# Fitting a minibinder to a DUF222 domain-containing protein

How do you cover a surface that is oily and charged at the same time? That was the problem posed by this site on a DUF222 domain-containing protein from Actinomycetaceae. A helix offered leucine, alanine and methionine, but a glutamate sat among them and an aspartate lay in the adjoining loop. Hydrocarbon is readily buried, whereas a carboxylate that gives up its water generally needs a polar partner in return.

Here was the target: MTTYNQTVYNKNYTSDALAALVAKQTAYGAFLGPDAVTLIGAELMAQRINPTNTELEAASRALCSRQVDGAAPPRIPDIIRAIRAQTIQAAMRTLPPELAGLLARLPEARHEAIKREYFSTVKAGMPAGEAVDEITHNHKHELETPRYVAYQYQPQINQ

And here was the starting minibinder, 63 residues long: SETQRRLIVIIRFILAQSRFSSEAELQSKKDSVLKSMHRQYGITDAEERELRREFLEIARARQ

Every structure you will meet was computed, and every gain, loss or tie was likewise an estimate rather than a measurement.

At the outset, the binder's first helix laid Ile10, Phe13 and Ile14 along the target helix, between Thr38 and Ala46. On its second helix, Lys29 and Ser32 engaged target Asp35, Met37 covered target Leu39, and Tyr41 hydrogen-bonded to target Glu43. Binder Arg39 and Gln40 reached the target loop around Phe31. Each step began from the best design so far.

## Step 1: S32Y

S32Y probably impaired binding, and the predicted loss was large. Ser32, on the binder's second helix, had made a hydrogen bond to target Asp35. With tyrosine there, the binder could not be placed reliably, so we had no new contacts to inspect. Both residues carry a hydroxyl, but tyrosine holds it at the far end of a bulky ring, plausibly too far out for the same bond. Ser32 stayed.

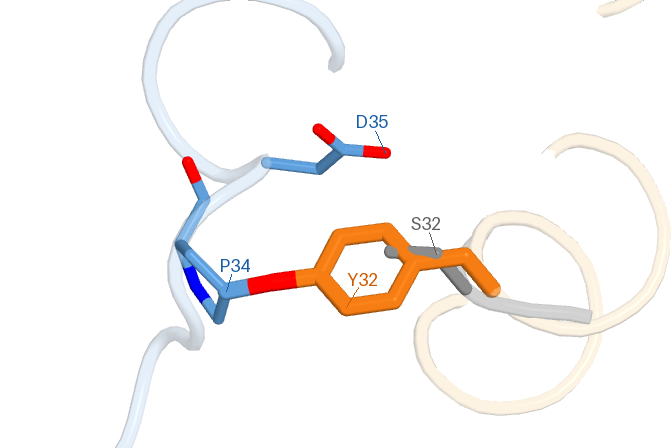
S32Y, with the old side chain in gray, the new one in orange, and target Pro34 and Asp35 in blue. Here and below, any dashes link polar atoms that lie close in one sampled model; the description keeps to bonds found in a majority of the models.

## Step 2: I10V and Q17R

For I10V with Q17R, predicted binding to the target was higher. Both changes lay on the first helix. Ile10 had rested against target Glu43, and the smaller Val10 touched Ala42 as well. Gln17 had only grazed target Met45, whereas Arg17 settled against it. Elsewhere, binder Arg6 picked up target Gln47, and binder Val9 picked up target Ala46.

Perhaps trimming one side chain let the helix sit closer, while arginine's long stem gave methionine more to lean on. Since the changes came together, neither could claim the credit alone. Both were carried forward.

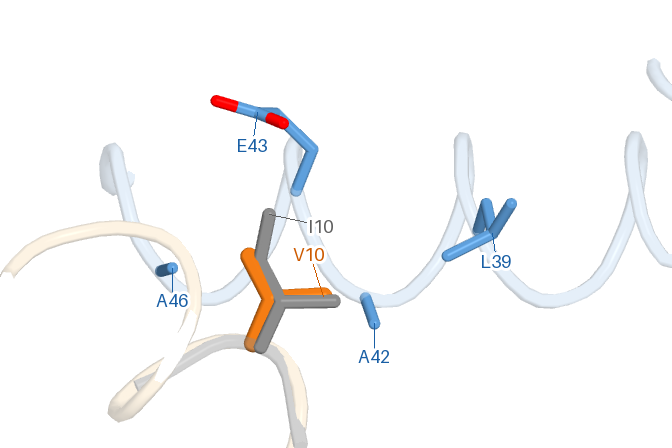
I10V beside target Leu39, Ala42, Glu43 and Ala46.

## Step 3: F13M and R17K

F13M with R17K appeared inconsequential for predicted binding. In the best design so far, the first helix's Phe13 lay against target Tyr4, Ala42, Met45 and Ala46. Met13 kept only Ala42 and Met45, while Lys17 leaned on Met45 as arginine had. This suggested that the aromatic ring was dispensable, though one change could have masked the other. Neither was kept.

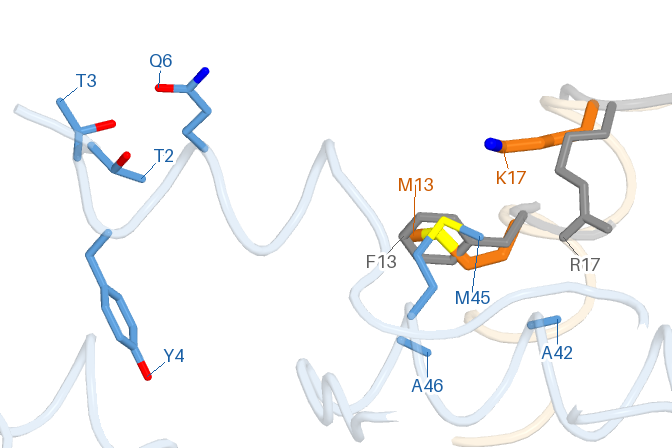
F13M and R17K, with target residues including Tyr4, Ala42, Met45 and Ala46.

## Step 4: R6K and Q40N

R6K with Q40N probably weakened binding, and by a wide computed margin. On the first helix, Lys6 preserved arginine's salt bridge to target Glu43 but let go of Gln47. On the second, Gln40 had hydrogen-bonded to the target backbone at Phe31 and Ile76; Asn40, one carbon shorter, bonded at Leu32 and Ile76.

Now notice what happened farther away. Binder Val33 gained a backbone hydrogen bond to target Asp35, but Val9 lost target Ala46 and Val10 lost target Ala42. The shorter side chains may have drawn the binder into a poorer seating, with the blame impossible to divide. Both changes were dropped.

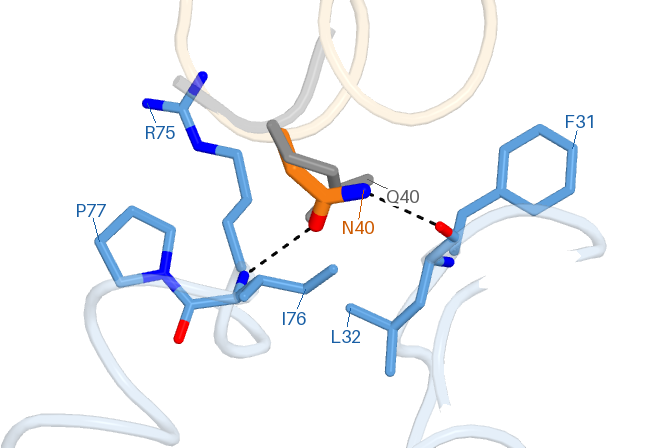
Q40N among target Phe31, Leu32, Arg75, Ile76 and Pro77.

## Step 5: F13V

For F13V, modelled binding was higher. Val13 held on to target Ala42 and Met45 but gave up the ring's contacts with Tyr4 and Ala46. Binder Val10 also lost target Ala42, and Arg17 lost target Met45. So the contacts did not explain the gain. One possibility was that a compact, branched side chain sat more comfortably between the binder and target helices than a large ring did. Val13 was carried forward.

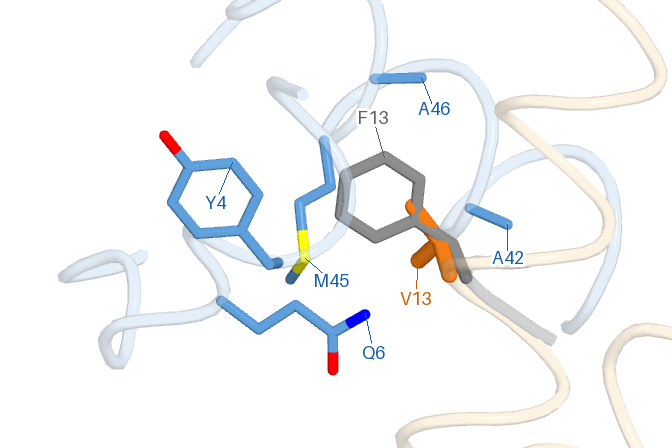
F13V near target Tyr4, Gln6, Ala42, Met45 and Ala46.

## Step 6: V33I

V33I appeared beneficial to predicted binding. On the second helix, Val33 had scarcely reached target Asp35 and Leu39. Isoleucine, with one more carbon, pressed against both. Over on the first helix, Val13 gained target Ala46 and Arg17 recovered target Met45. The likely reading was that the extra carbon filled a small gap and helped both helices settle. Ile33 joined the best design so far.

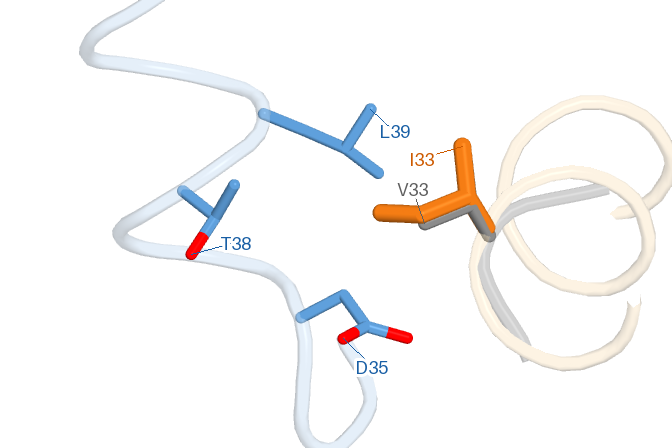
V33I facing target Asp35, Thr38 and Leu39.

## Step 7: K29P

K29P probably impaired binding, severely so in the prediction. Lys29 had formed a salt bridge with target Asp35. Pro29 made no lasting contact with the target, and binder Ile33 lost target Leu39. Proline lacks both lysine's charge and the backbone NH that helices use for hydrogen bonding, so it may have disturbed the second helix as well as removing an ion pair. Lys29 stayed.

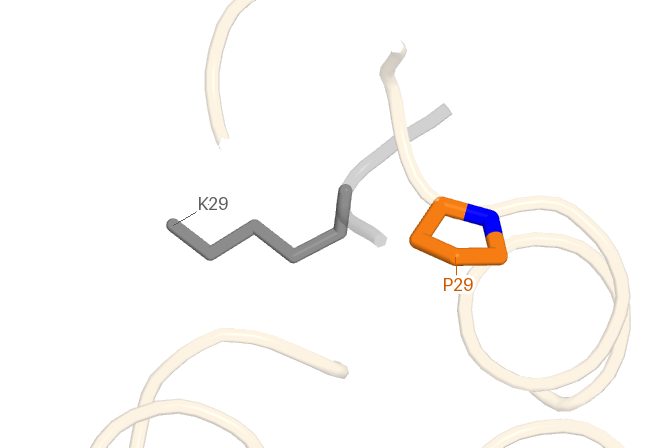
K29P, with the old binder laid onto the new pose and no target residue close enough to draw.

## Step 8: E25A

For E25A, computed binding held about steady. Neither glutamate nor alanine at this second-helix position engaged the target consistently. Binder Val13 lost its contact with target Ala46 at no evident cost, a reminder that a single contact need not decide an outcome. The change was not kept.

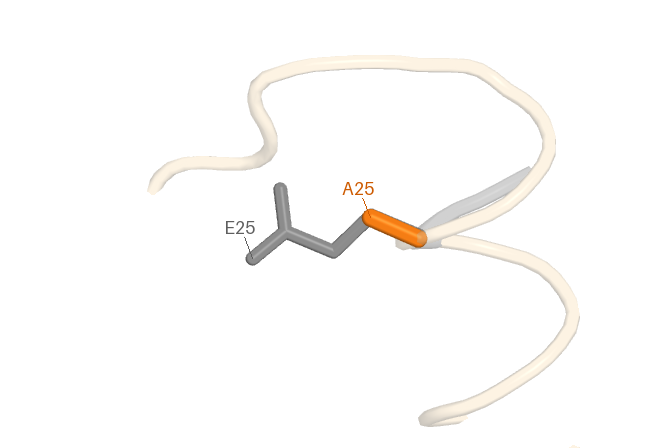
E25A, with no target residue near enough to show.

## Step 9: Q27H

Q27H appeared to matter little for modelled binding. This position also lay on the second helix, and neither the amide nor the imidazole ring found a regular partner on the target. Presumably one polar group served as well as another away from the interface. Gln27 remained.

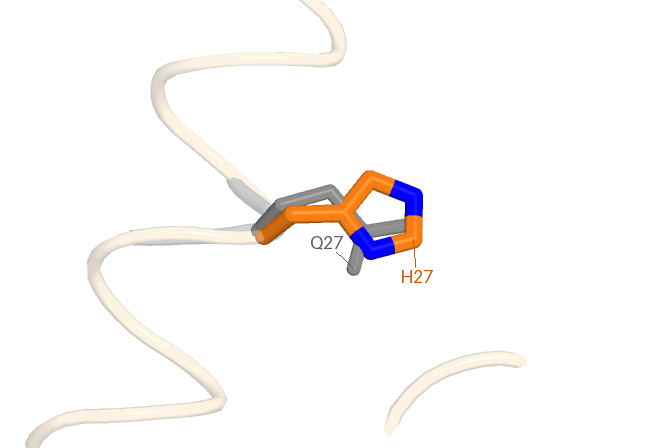
Q27H, with no target residue within drawing range.

## Step 10: R62L

R62L probably made no real difference to predicted binding. Exchanging a positive charge for hydrocarbon is a substantial chemical change, but it happened on the third helix, near the end of the binder, where neither residue stayed in touch with the target. Arg62 was retained.

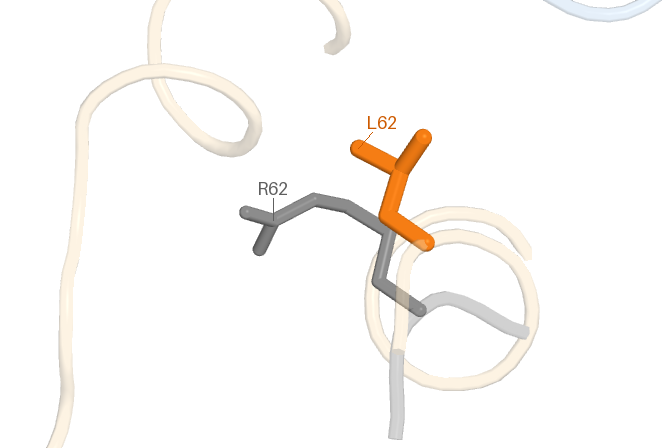
R62L, with no target residue close enough to appear.

## Step 11: S32V

For S32V, predicted binding was lower. Back on the second helix, serine's hydrogen bond to target Asp35 disappeared, and Val32 merely brushed Pro34 and Asp35. Valine's side chain has no donor to offer a carboxylate. Taken with the tyrosine result, this suggested that the position needed a donor with a short reach. Ser32 stayed.

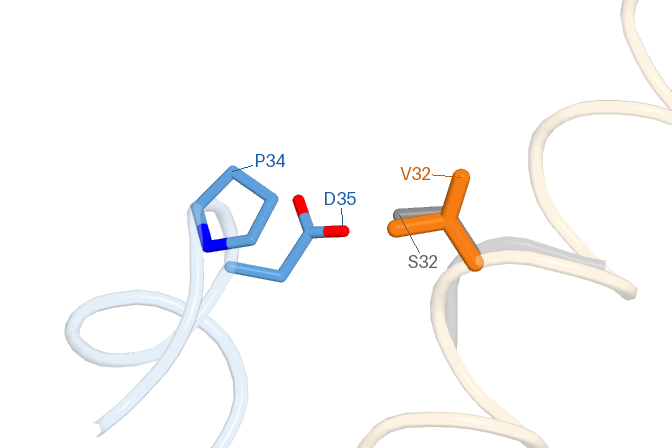
S32V next to target Pro34 and Asp35.

## Step 12: R39Q

R39Q appeared neutral for computed binding. Arg39, on the second helix, had lain against target Phe31; glutamine abandoned that contact and only skimmed target Arg75. Arginine can interact favorably with an aromatic ring, but here the pairing seemed to add little that glutamine could not make up. The best design so far kept Arg39.

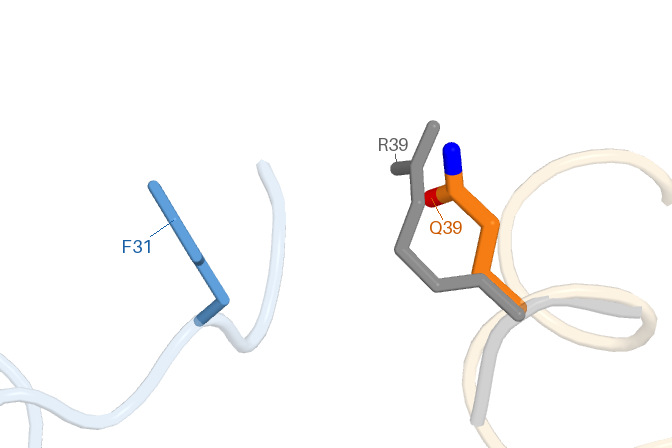
R39Q alongside target Phe31.

## Step 13: K29P and R49E

K29P with R49E probably damaged binding, with a large predicted drop. Lys29 had paired with target Asp35, while Arg49, on the third helix, had no persistent target contact. The variant gave no trustworthy arrangement of the complex. Proline alone had already been very costly and could have accounted for the loss, leaving the effect of the charge reversal unknown. Neither change was kept.

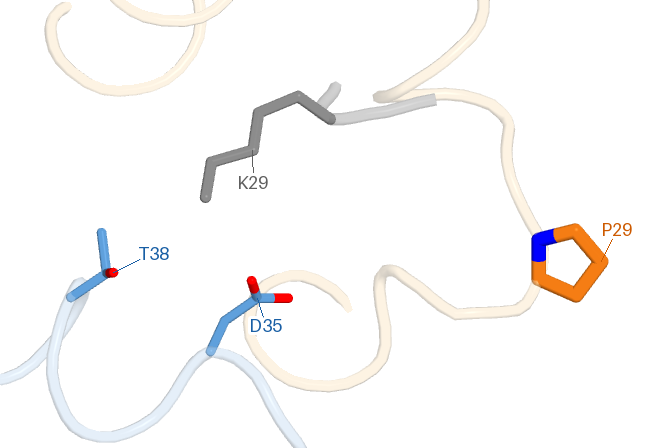
K29P, with the variant laid onto the earlier design's pose and target Asp35 and Thr38 shown.

## Step 14: V10I and I33V

For V10I with I33V, modelled binding was lower. Both changes restored starting residues. Ile10 lay against target Glu43 just as valine had, but Val33 fell back to a glancing touch on target Asp35 and Leu39. Because step 6 had isolated the benefit of Ile33, its removal was the likelier cause, although a contribution from position 10 remained possible. Val10 and Ile33 stayed.

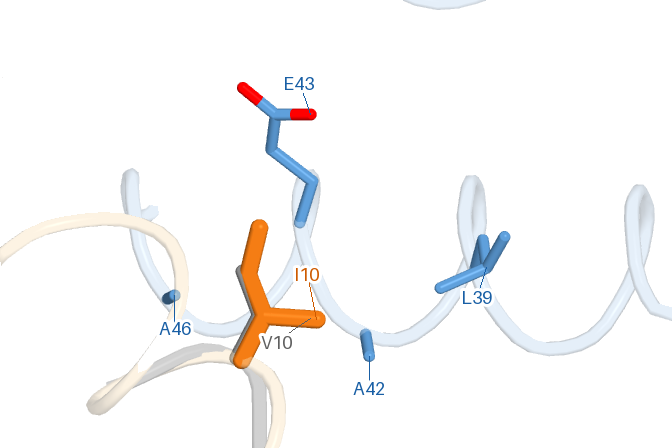
V10I near target Leu39, Ala42, Glu43 and Ala46.

## Step 15: V13I

V13I appeared inconsequential for predicted binding. Like valine, Ile13 covered target Ala42, Met45 and Ala46, and its first-helix neighbor Val10 regained Ala42. Both side chains branch close to the backbone, so that shape may have mattered more here than one additional carbon. With no clear gain, Val13 remained.

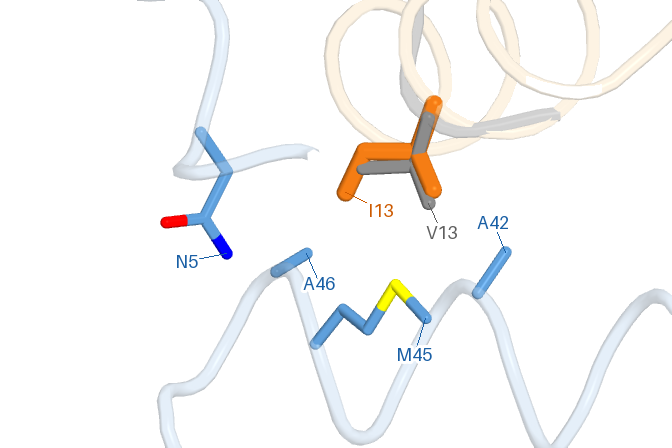
V13I with target Asn5, Ala42, Met45 and Ala46.

## Step 16: S36Y

S36Y probably impaired binding, and the computed penalty was large. Ser36, on the second helix, had made only faint contact with target Asp35 and Leu39. Tyr36 spread across the target loop at Phe31, Leu32, Gly33 and Pro34, and binder Gln40 gained target Arg75. Yet binder Ile33 lost target Leu39. For all its new contacts, the ring may have acted as a wedge, lifting the binder from the target helix. Ser36 stayed.

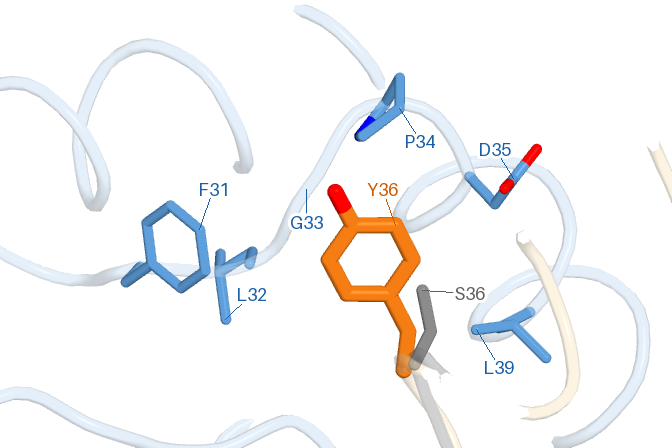
S36Y with target Phe31, Leu32, Gly33, Pro34, Asp35 and Leu39.

## What this target wanted

The best design overall emerged from step 6, carrying I10V, F13V, Q17R and V33I. Its predicted binding was far better than that of the start, and its interface was modelled with confidence.

Its sequence was: SETQRRLIVVIRVILARSRFSSEAELQSKKDSILKSMHRQYGITDAEERELRREFLEIARARQ

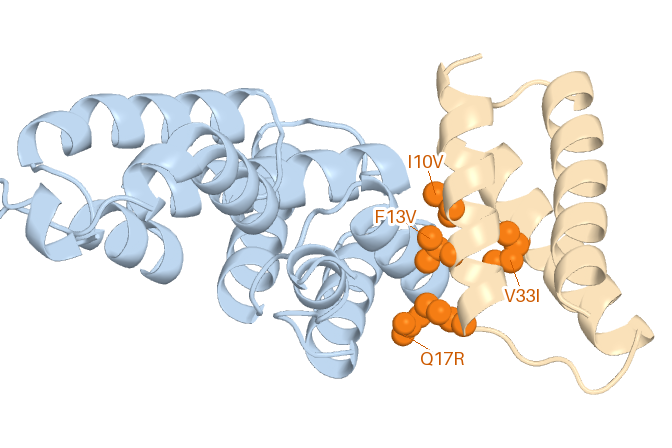
The whole final complex, with the target in pale blue, the binder in pale orange, and side chains that differ from the start as orange spheres.

So what should you take away? On the binder's first helix, the predictions favored compact hydrophobic side chains, with Val9, Val10, Val13 and Ile14 covering the target helix from Thr38 to Ala46. At position 13, valine outperformed phenylalanine, and isoleucine did about as well as valine. Arg17 leaned on target Met45 despite the like charge of nearby target Lys11, though its benefit was seen only together with Val10.

On the second helix, they favored a positive Lys29 and a small donor, Ser32, for target Asp35, with Ile33 filling the space by target Leu39. Binder Met37 also covered Leu39, and Tyr41 bonded to target Glu43 while resting on Ile76 and Pro77, but neither was varied. Gln40 gripped the target backbone, and shortening it, tried only alongside R6K, fared poorly.

The predictions argued against proline at binder position 29, valine or tyrosine at 32, and tyrosine at 36, while the changes at 25, 27, 39 and 62 bought nothing. What they favored was hydrocarbon cut to fit the target helix, with a polar partner within reach of each of the site's carboxylates.